A binding site built largely from loops poses a mixed chemical problem. On this target, the ferredoxin subunit of a non-heme iron oxygenase from Planctomycetota, aromatic and aliphatic side chains lie among charged groups and exposed backbone. A binder has to cover the nonpolar patches without depriving the polar groups of hydrogen-bond partners.

Target sequence: MSIRVRLASAHEIPVGTGREFVAGDRIVALFHTADGWHALDGICSHAGGPLAQGRVEDGVVTCPWHGWQYRLETGHHCLNSRIQQSCFTVEVVGDDLFVTID

Starting antibody Fv: VH: EVKLEESGGGLVQPGGSMKLSCVASRFTSEFPEMNWVRQSPEKGLEWVAQIQIELDHLATHYAESVKGRFTISRDDSKSSVYLQMNNLRAEDTGIYYCTGKLFFNWGQGTLVTVSA VL: DIVMTQAAPSVPVTPGESVSISCRSSKSLLKDVGINMLYWFLQRPGQSPQLLIYRASKRLSGVPDRFSGSGSGTAFTLRISRVEAEDVGVYYCMQSGDEKLTFGAGTKLELK

Structure prediction before any mutation:
Amino acid sequence: MSIRVRLASAHEIPVGTGREFVAGDRIVALFHTADGWHALDGICSHAGGPLAQGRVEDGVVTCPWHGWQYRLETGHHCLNSRIQQSCFTVEVVGDDLFVTID
Amino acid sequence: EVKLEESGGGLVQPGGSMKLSCVASRFTSEFPEMNWVRQSPEKGLEWVAQIQIELDHLATHYAESVKGRFTISRDDSKSSVYLQMNNLRAEDTGIYYCTGKLFFNWGQGTLVTVSA
Amino acid sequence: DIVMTQAAPSVPVTPGESVSISCRSSKSLLKDVGINMLYWFLQRPGQSPQLLIYRASKRLSGVPDRFSGSGSGTAFTLRISRVEAEDVGVYYCMQSGDEKLTFGAGTKLELK
Repeated sequence: MSIRVRLASAHEIPVGTGREFVAGDRIVALFHTADGWHALDGICSHAGGPLAQGRVEDGVVTCPWHGWQYRLETGHHCLNSRIQQSCFTVEVVGDDLFVTID
Repeated sequence: EVKLEESGGGLVQPGGSMKLSCVASRFTSEFPEMNWVRQSPEKGLEWVAQIQIELDHLATHYAESVKGRFTISRDDSKSSVYLQMNNLRAEDTGIYYCTGKLFFNWGQGTLVTVSA
Repeated sequence: DIVMTQAAPSVPVTPGESVSISCRSSKSLLKDVGINMLYWFLQRPGQSPQLLIYRASKRLSGVPDRFSGSGSGTAFTLRISRVEAEDVGVYYCMQSGDEKLTFGAGTKLELK
């Protein structure tokens, strides 16, 4: 069963940045990139680091704790694609950002 | 929402062995870290063991009180985490919970009683 | 191991009052990006523990806003304003600042 949760106004999140939200029973990292919006599980698979505070470059986020890197488009770890952060669908309706949590 | 269900507890004599199971309603690969936490009247909540997916192996960590006696493992094809408990002692008595990294989800617990 | 201390084993309260529960750690729980690895749980009678606050101050969805967490480094506080009967139970703090997790001994909130 999925739920749809409003996160923020799109104008509150500058391009090149990420922001953490609680949505249902998940922590969501929302990233605003030049090509749009991406939402991943906000808890790094390695040691629980705050992925939303990670550096974003070339479609990749780097966790600030131990440097694990994930592709924003797919959630896959860059060095081992069997490790994957969950991805969530982001919708923009007017200025409102929504995420769908399964 | 994720649901966790522990099983395998019961009565066991000191020195005995027991294996606990925890089944998650979603693939455990979506939960790269899983923990066992136990509770007794004397010590309250006590973290016991953790299993964490790493790039090329599974990392495990244990409380000092159980190191060498307990082994945590996982089987992602069954969405399950296990705790093998050997050489059990009276002080291992308690309710054993499985839980994930952020501790958002806890099972109901399974009671382990170690009594002569 | 990091020792977590909750100095008060119980706190009596009258409904409608505010209360604070303290938690101290033997080492700093503050991480590089300004995040404190400190969690607050409530265990109501007969139930499993329930996470209320993560990373010292972040309230989970569905947790009433009368619950707030504060503090940094080695000293942390859970504040409950306008206590209600449903708030009774044992409150635990927990650290995840290293690989070995530890809990405080708990503080029982009791209605007078």

Residues are numbered sequentially along each chain, not by an antibody scheme. All structures and changes in binding described here were computed, and none was checked by experiment.

## Trial 1: VH position 53

VH p.Ile53Leu, in CDR-H2, was predicted to be harmless, with no clear gain. Isoleucine had rested against target Ile83, whereas its isomer only grazed target Ser45, Trp68 and Ile83. Other hydrogen bonds shifted, and the starting design was kept.

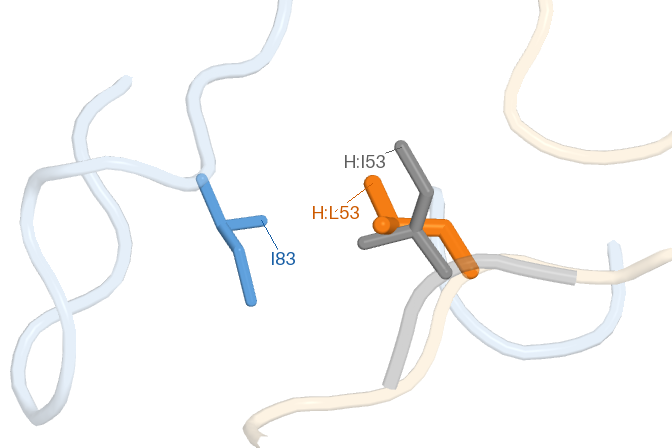
VH p.Ile53Leu beside target Ile83, with the old side chain gray, the new one orange and target residues blue. Only one of the repeated predictions is pictured each time, with dashes for its possible hydrogen bonds; the description keeps to bonds found in a majority of the models.

## Trial 2: VH position 55

Predicted binding was weaker with VH p.Leu55Pro. This CDR-H2 leucine had lain against target Trp68 and His77, its backbone hydrogen-bonding to target Asn80. The variant could not be placed reliably, but proline's shorter reach and missing amide hydrogen could have compromised both roles.

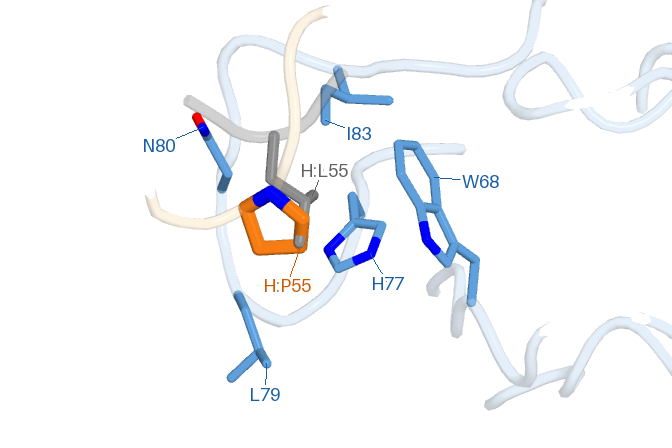
VH p.Leu55Pro with target Trp68, His77, Leu79, Asn80 and Ile83.

## Trial 3: VH 54, VL 37 and VL 59

The combination VH p.Glu54Phe / VL p.Met37Phe / VL p.Arg59Glu was inferior by the score. VH Glu54 had hydrogen-bonded to target His46, VL Met37 had contacted target Trp65, and VL Arg59 had brushed target Val22. Phenylalanine cannot replace glutamate's hydrogen bond, but with three mutations and no dependable model, the cause stayed open.

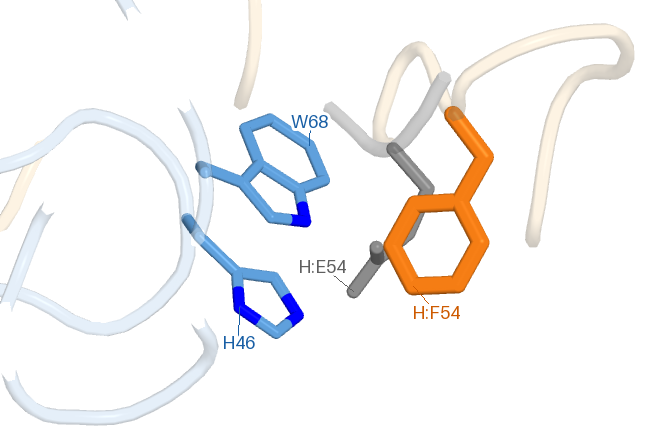
VH p.Glu54Phe with target His46 and Trp68.

## Trial 4: VH 52, VH 104 and VL 61

VH p.Gln52Met / VH p.Phe104Met / VL p.Ser61Gly was predicted to be harmful. VH Gln52 had hydrogen-bonded to the backbone of target Ser45 and His46, VH Phe104 had covered target Asp25 and Ile27, and VL Ser61 had skimmed target Val22 and Gly24. Losing the glutamine amide was one plausible cost, though the complex was too uncertain to separate the effects.

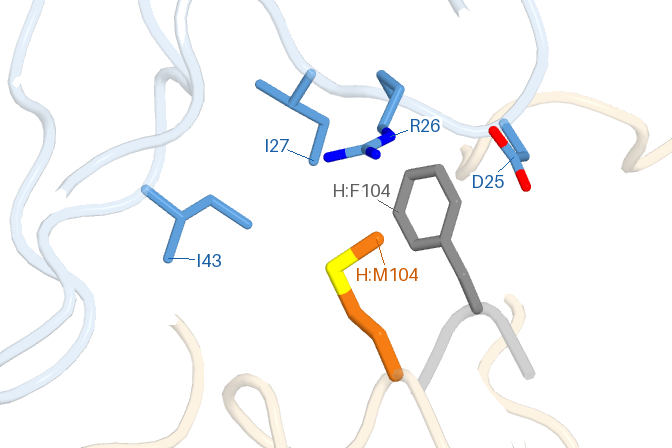
VH p.Phe104Met with target Asp25, Arg26, Ile27 and Ile43.

## Trial 5: VH position 55

With VH p.Leu55Lys, predicted binding was weaker, and no trustworthy arrangement emerged. Lysine retains the backbone amide but brings a charge to where leucine met target Trp68 and His77. Taken with the proline result, this suggested that the nonpolar leucine side chain itself mattered.

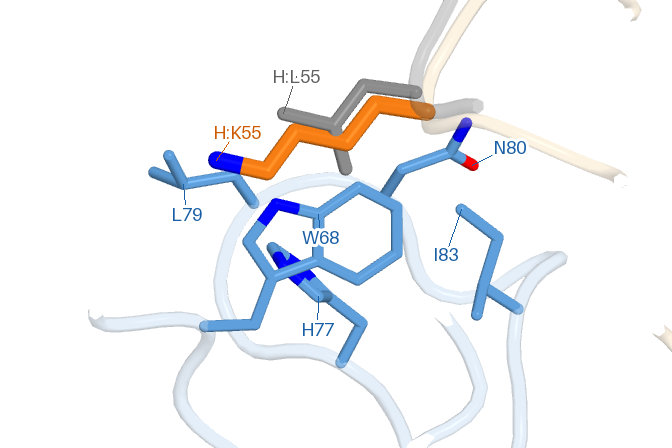
VH p.Leu55Lys, laid onto the earlier design's pose, with target Trp68, His77, Leu79, Asn80 and Ile83.

## Trial 6: VL position 32

VL p.Asp32Pro was superior by the score and became the best design so far. The CDR-L1 aspartate had no consistent partner, while the proline's backbone hydrogen-bonded to target Trp65. Proline restricts backbone rotation, so it may have held the carbonyl in a receptive orientation. Among other shifts, VH Arg26 no longer sat close to the similarly charged target Arg26.

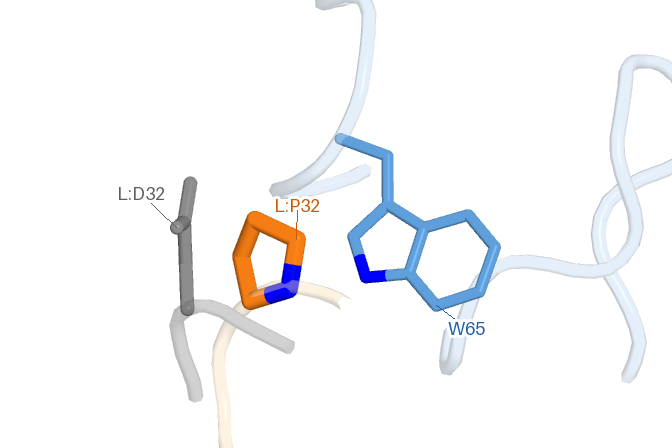
VL p.Asp32Pro with target Trp65.

## Trial 7: VL position 35

Predicted binding was essentially unchanged by VL p.Ile35Val. Although one carbon smaller, valine still reached target Pro50 and Trp65 from CDR-L1. A new salt bridge between VL Lys58 and target Glu20 brought no net advantage, and isoleucine stayed.

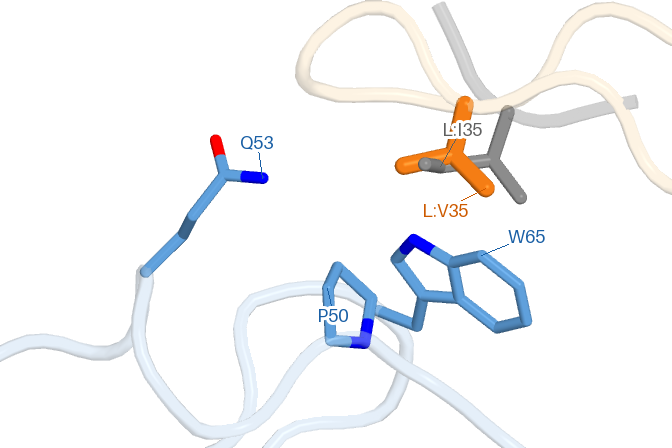
VL p.Ile35Val with target Pro50, Gln53 and Trp65.

## Trial 8: VL position 35

VL p.Ile35Leu was predicted to be harmless and was not adopted. Leucine kept the contact with target Pro50 but gave up target Trp65. The position appeared to accept aliphatic side chains of several shapes.

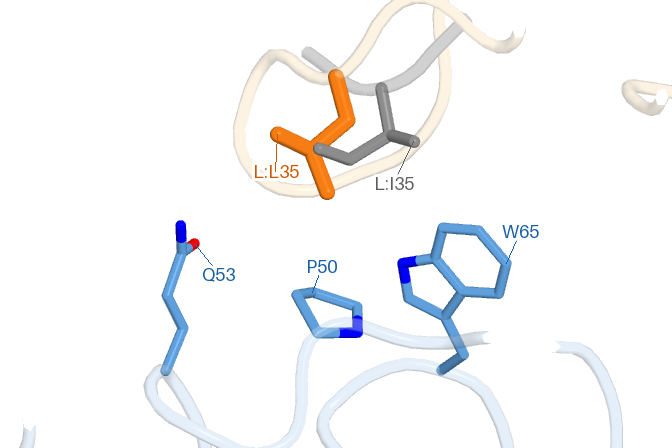
VL p.Ile35Leu with target Pro50, Gln53 and Trp65.

## Trial 9: VL position 32

VL p.Pro32Val proved inferior by the score. It removed the proline whose backbone bonded to target Trp65, and the resulting complex could not be modelled with confidence. Since both aspartate and valine fell short of proline, the ring's constraint seemed more important than simply being uncharged.

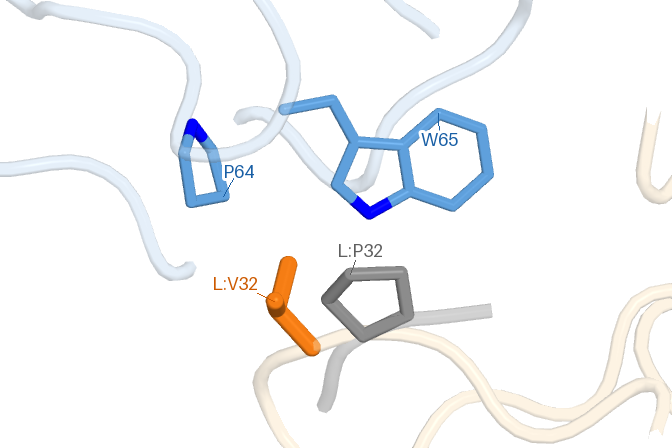
VL p.Pro32Val with target Pro64 and Trp65.

## Trial 10: VH position 32

Predicted binding was stronger with VH p.Pro32Asn, which was carried forward. In CDR-H1, proline had only rested on target Ser45; asparagine kept that contact and added a hydrogen bond. Nearby, VH Ser29 gained hydrogen bonds to target Asp41 and the backbone of target Ser86, although two bonds elsewhere were lost. Replacing proline may have let this loop settle against its polar partners.

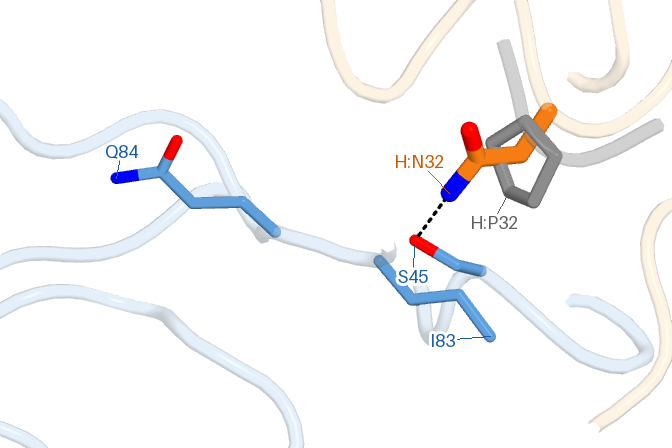
VH p.Pro32Asn with target Ser45, Ile83 and Gln84.

## Trial 11: VH position 53

VH p.Ile53Asp was predicted to be very harmful. Isoleucine had contacted target Ile83, and the aspartate variant yielded no reliable binding geometry. Given that leucine had been tolerated, the likely problem was a carboxylate, which is costly to strip of water, facing a hydrocarbon.

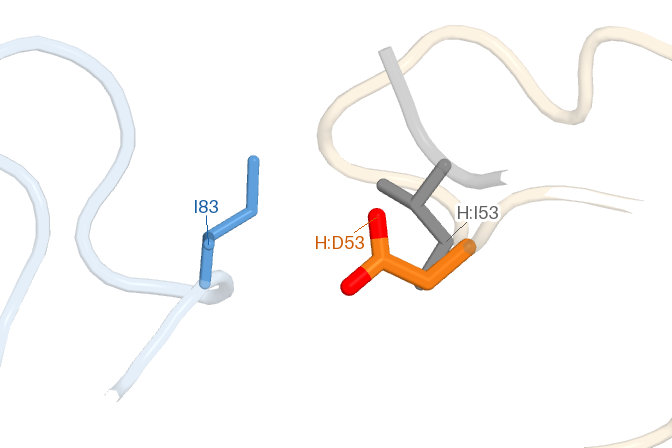
VH p.Ile53Asp, laid onto the earlier design's pose, with target Ile83.

## Trial 12: VH position 26

VH p.Arg26Tyr came out about level by the score. Tyrosine removed this CDR-H1 residue's positive charge from beside target Arg26 and hydrogen-bonded to the backbone of target Asp102. The repulsion had apparently cost little, and arginine was retained.

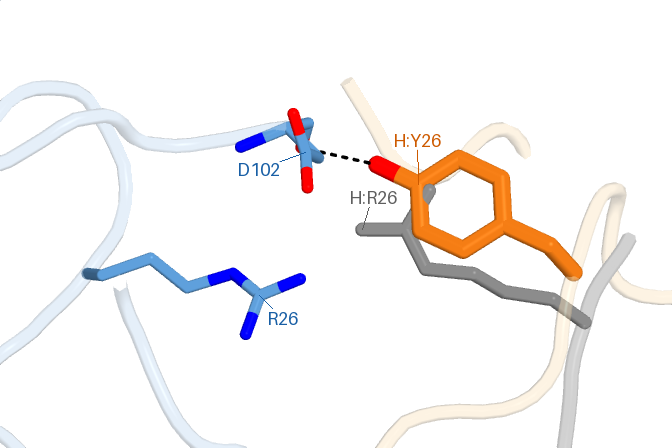
VH p.Arg26Tyr with target Arg26 and Asp102.

## Trial 13: VH 102, VL 58 and VL 61

Together, VH p.Leu102Met / VL p.Lys58Tyr / VL p.Ser61Ile gave weaker predicted binding. The methionine still met target Ile43, and the tyrosine, like the lysine, hardly reached target Glu20. The isoleucine lay against target Gly24 and Asp25 but could not make serine's hydrogen bond to the Gly24 backbone. That loss may have contributed, but VH Ser29 and VH Phe104 also lost contacts, and no mutation was tested alone.

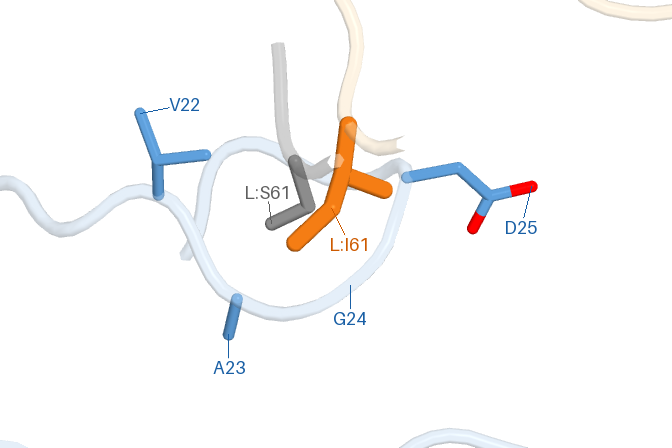
VL p.Ser61Ile with target Val22, Ala23, Gly24 and Asp25.

## Trial 14: VL 33, 35 and 60

VL p.Val33Ala / VL p.Ile35Leu / VL p.Leu60Asn was predicted to be harmful. Alanine only grazed target Pro50 and Gln53, where valine had packed, and asparagine lost a faint contact with target Val22. The new leucine still met target Pro50 and Trp65, and had been tolerated earlier. Suspicion therefore fell on the other two mutations, or on an accompanying loss of the hydrogen bond from VL Tyr54 to target Glu20.

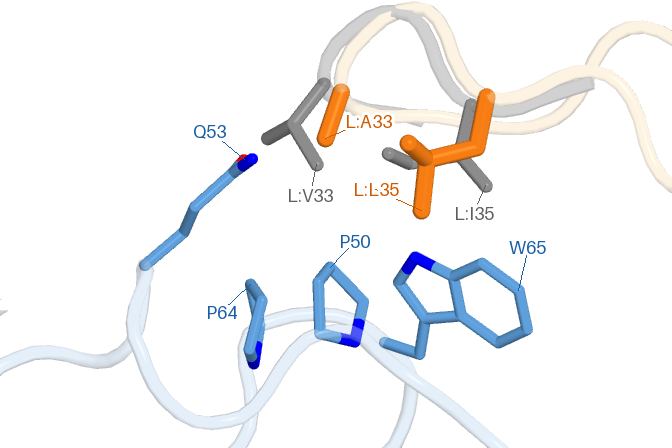
VL p.Val33Ala and VL p.Ile35Leu with target Pro50, Gln53, Pro64 and Trp65.

## Trial 15: VH position 29

By the score, VH p.Ser29Ile was inferior. The CDR-H1 serine had hydrogen-bonded to target Asp41 and Ser86 and lain against target Gln85. Isoleucine made no lasting contact, probably because it was bulkier and had no hydroxyl to offer this polar patch.

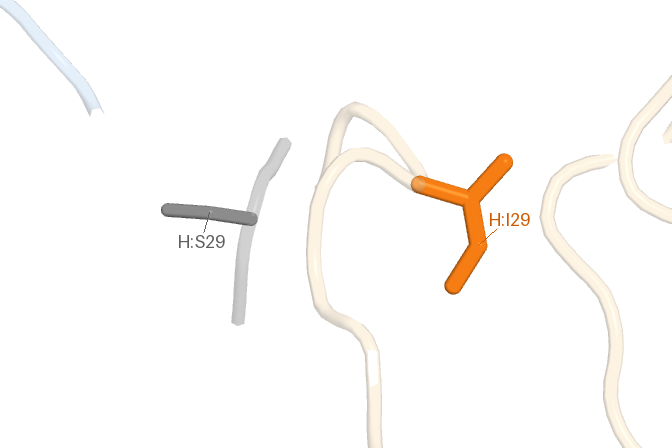
VH p.Ser29Ile, with the old binder laid onto the new pose and no target residue close enough to draw.

## Trial 16: VL position 33

Predicted binding was much stronger with VL p.Val33Leu, the new best design so far. Valine had contacted target Pro50 and Gln53, whereas leucine contacted target Gln53 and Pro64. Its longer reach may have given a better fit, consistent with alanine's sparse contacts. The contacts alone did not explain so large a gain, especially as VH Gln52 and VH Glu54 each lost an interaction with target His46.

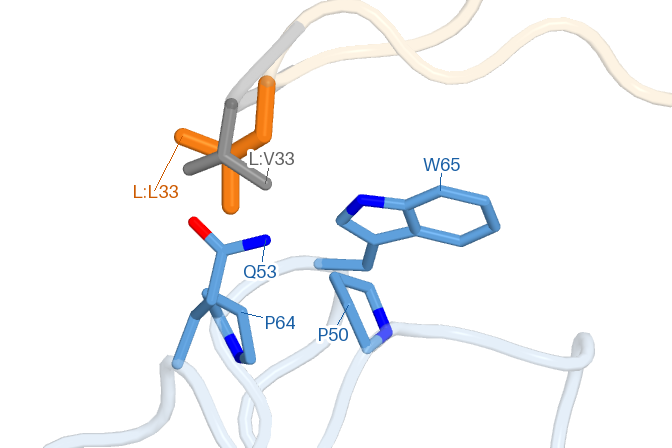
VL p.Val33Leu with target Pro50, Gln53, Pro64 and Trp65.

## Trial 17: VH position 30

VH p.Glu30Asp was predicted to be harmless and was not kept. Both acidic residues only brushed target Asp41, so shortening this CDR-H1 side chain changed little.

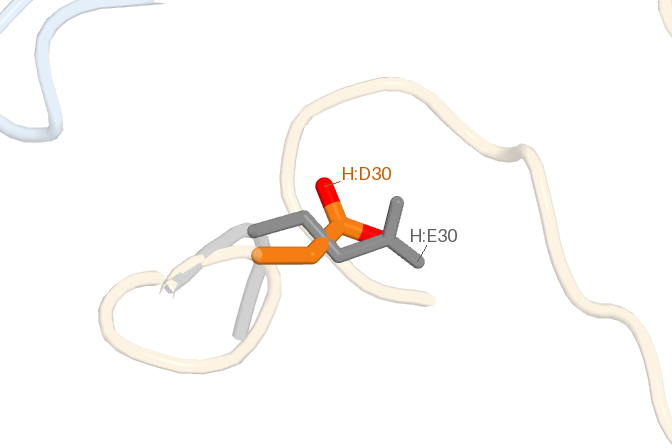
VH p.Glu30Asp, with no target residue close enough to draw.

## Trial 18: VH 30, 53 and 104

VH p.Glu30Asp / VH p.Ile53Leu / VH p.Phe104Ile was predicted to be helpful, and all three mutations were kept. The aspartate remained peripheral, and the leucine held target Ile83 but left target Arg82. In CDR-H3, isoleucine retained only target Asp25, where phenylalanine had also covered target Arg26 and Ile27. Meanwhile, VH Arg26 and VH Asn32 gained hydrogen bonds to the backbone of target Asp102 and Gln84, respectively, suggesting that the loops had reseated. The first two mutations had been neutral singly and the third was never tried alone, so the credit belonged to the combination.

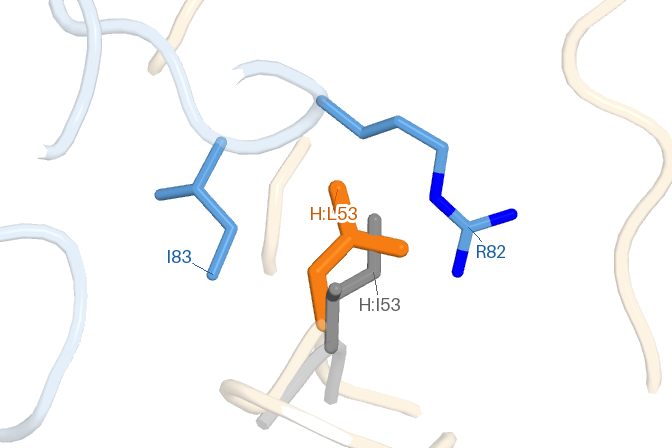
VH p.Ile53Leu with target Arg82 and Ile83.

## The resulting design

The overall best design carried VH p.Glu30Asp / VH p.Pro32Asn / VH p.Ile53Leu / VH p.Phe104Ile / VL p.Asp32Pro / VL p.Val33Leu. It was far superior to the start by the score, and its interface was modelled with confidence.

Final sequence: VH: EVKLEESGGGLVQPGGSMKLSCVASRFTSDFNEMNWVRQSPEKGLEWVAQIQLELDHLATHYAESVKGRFTISRDDSKSSVYLQMNNLRAEDTGIYYCTGKLFINWGQGTLVTVSA VL: DIVMTQAAPSVPVTPGESVSISCRSSKSLLKPLGINMLYWFLQRPGQSPQLLIYRASKRLSGVPDRFSGSGSGTAFTLRISRVEAEDVGVYYCMQSGDEKLTFGAGTKLELK

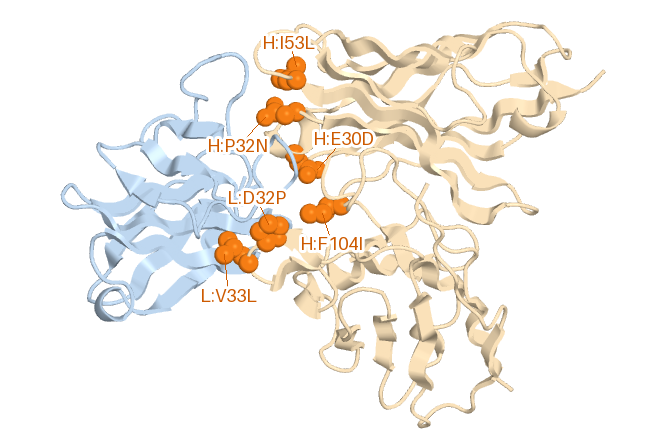
The whole final complex, with the target pale blue, the binder pale orange and side chains that differ from the start as orange spheres.

## What the predictions favor

Around target Pro50, Pro64 and Trp65, the predictions favored nonpolar CDR-L1 residues: proline at VL 32, leucine at VL 33 and an aliphatic side chain at VL 35. In CDR-H2, they favored leucine or isoleucine at VH 53 against target Ile83, and leucine at VH 55 against target Trp68 and His77.

The polar patches called for small hydrogen-bonding side chains, with serine at VH 29 for target Asp41 and Ser86, and asparagine at VH 32 for target Ser45. VH Gln52, VH Lys101, VH Leu102, VL Tyr54 and VL Arg55 also carried the modelled interface, the last two pairing with target Glu20, but none was varied alone.

The predictions argued against aspartate at VH 53, lysine or proline at VH 55, a bulky hydrophobic residue at VH 29, and giving up the proline at VL 32.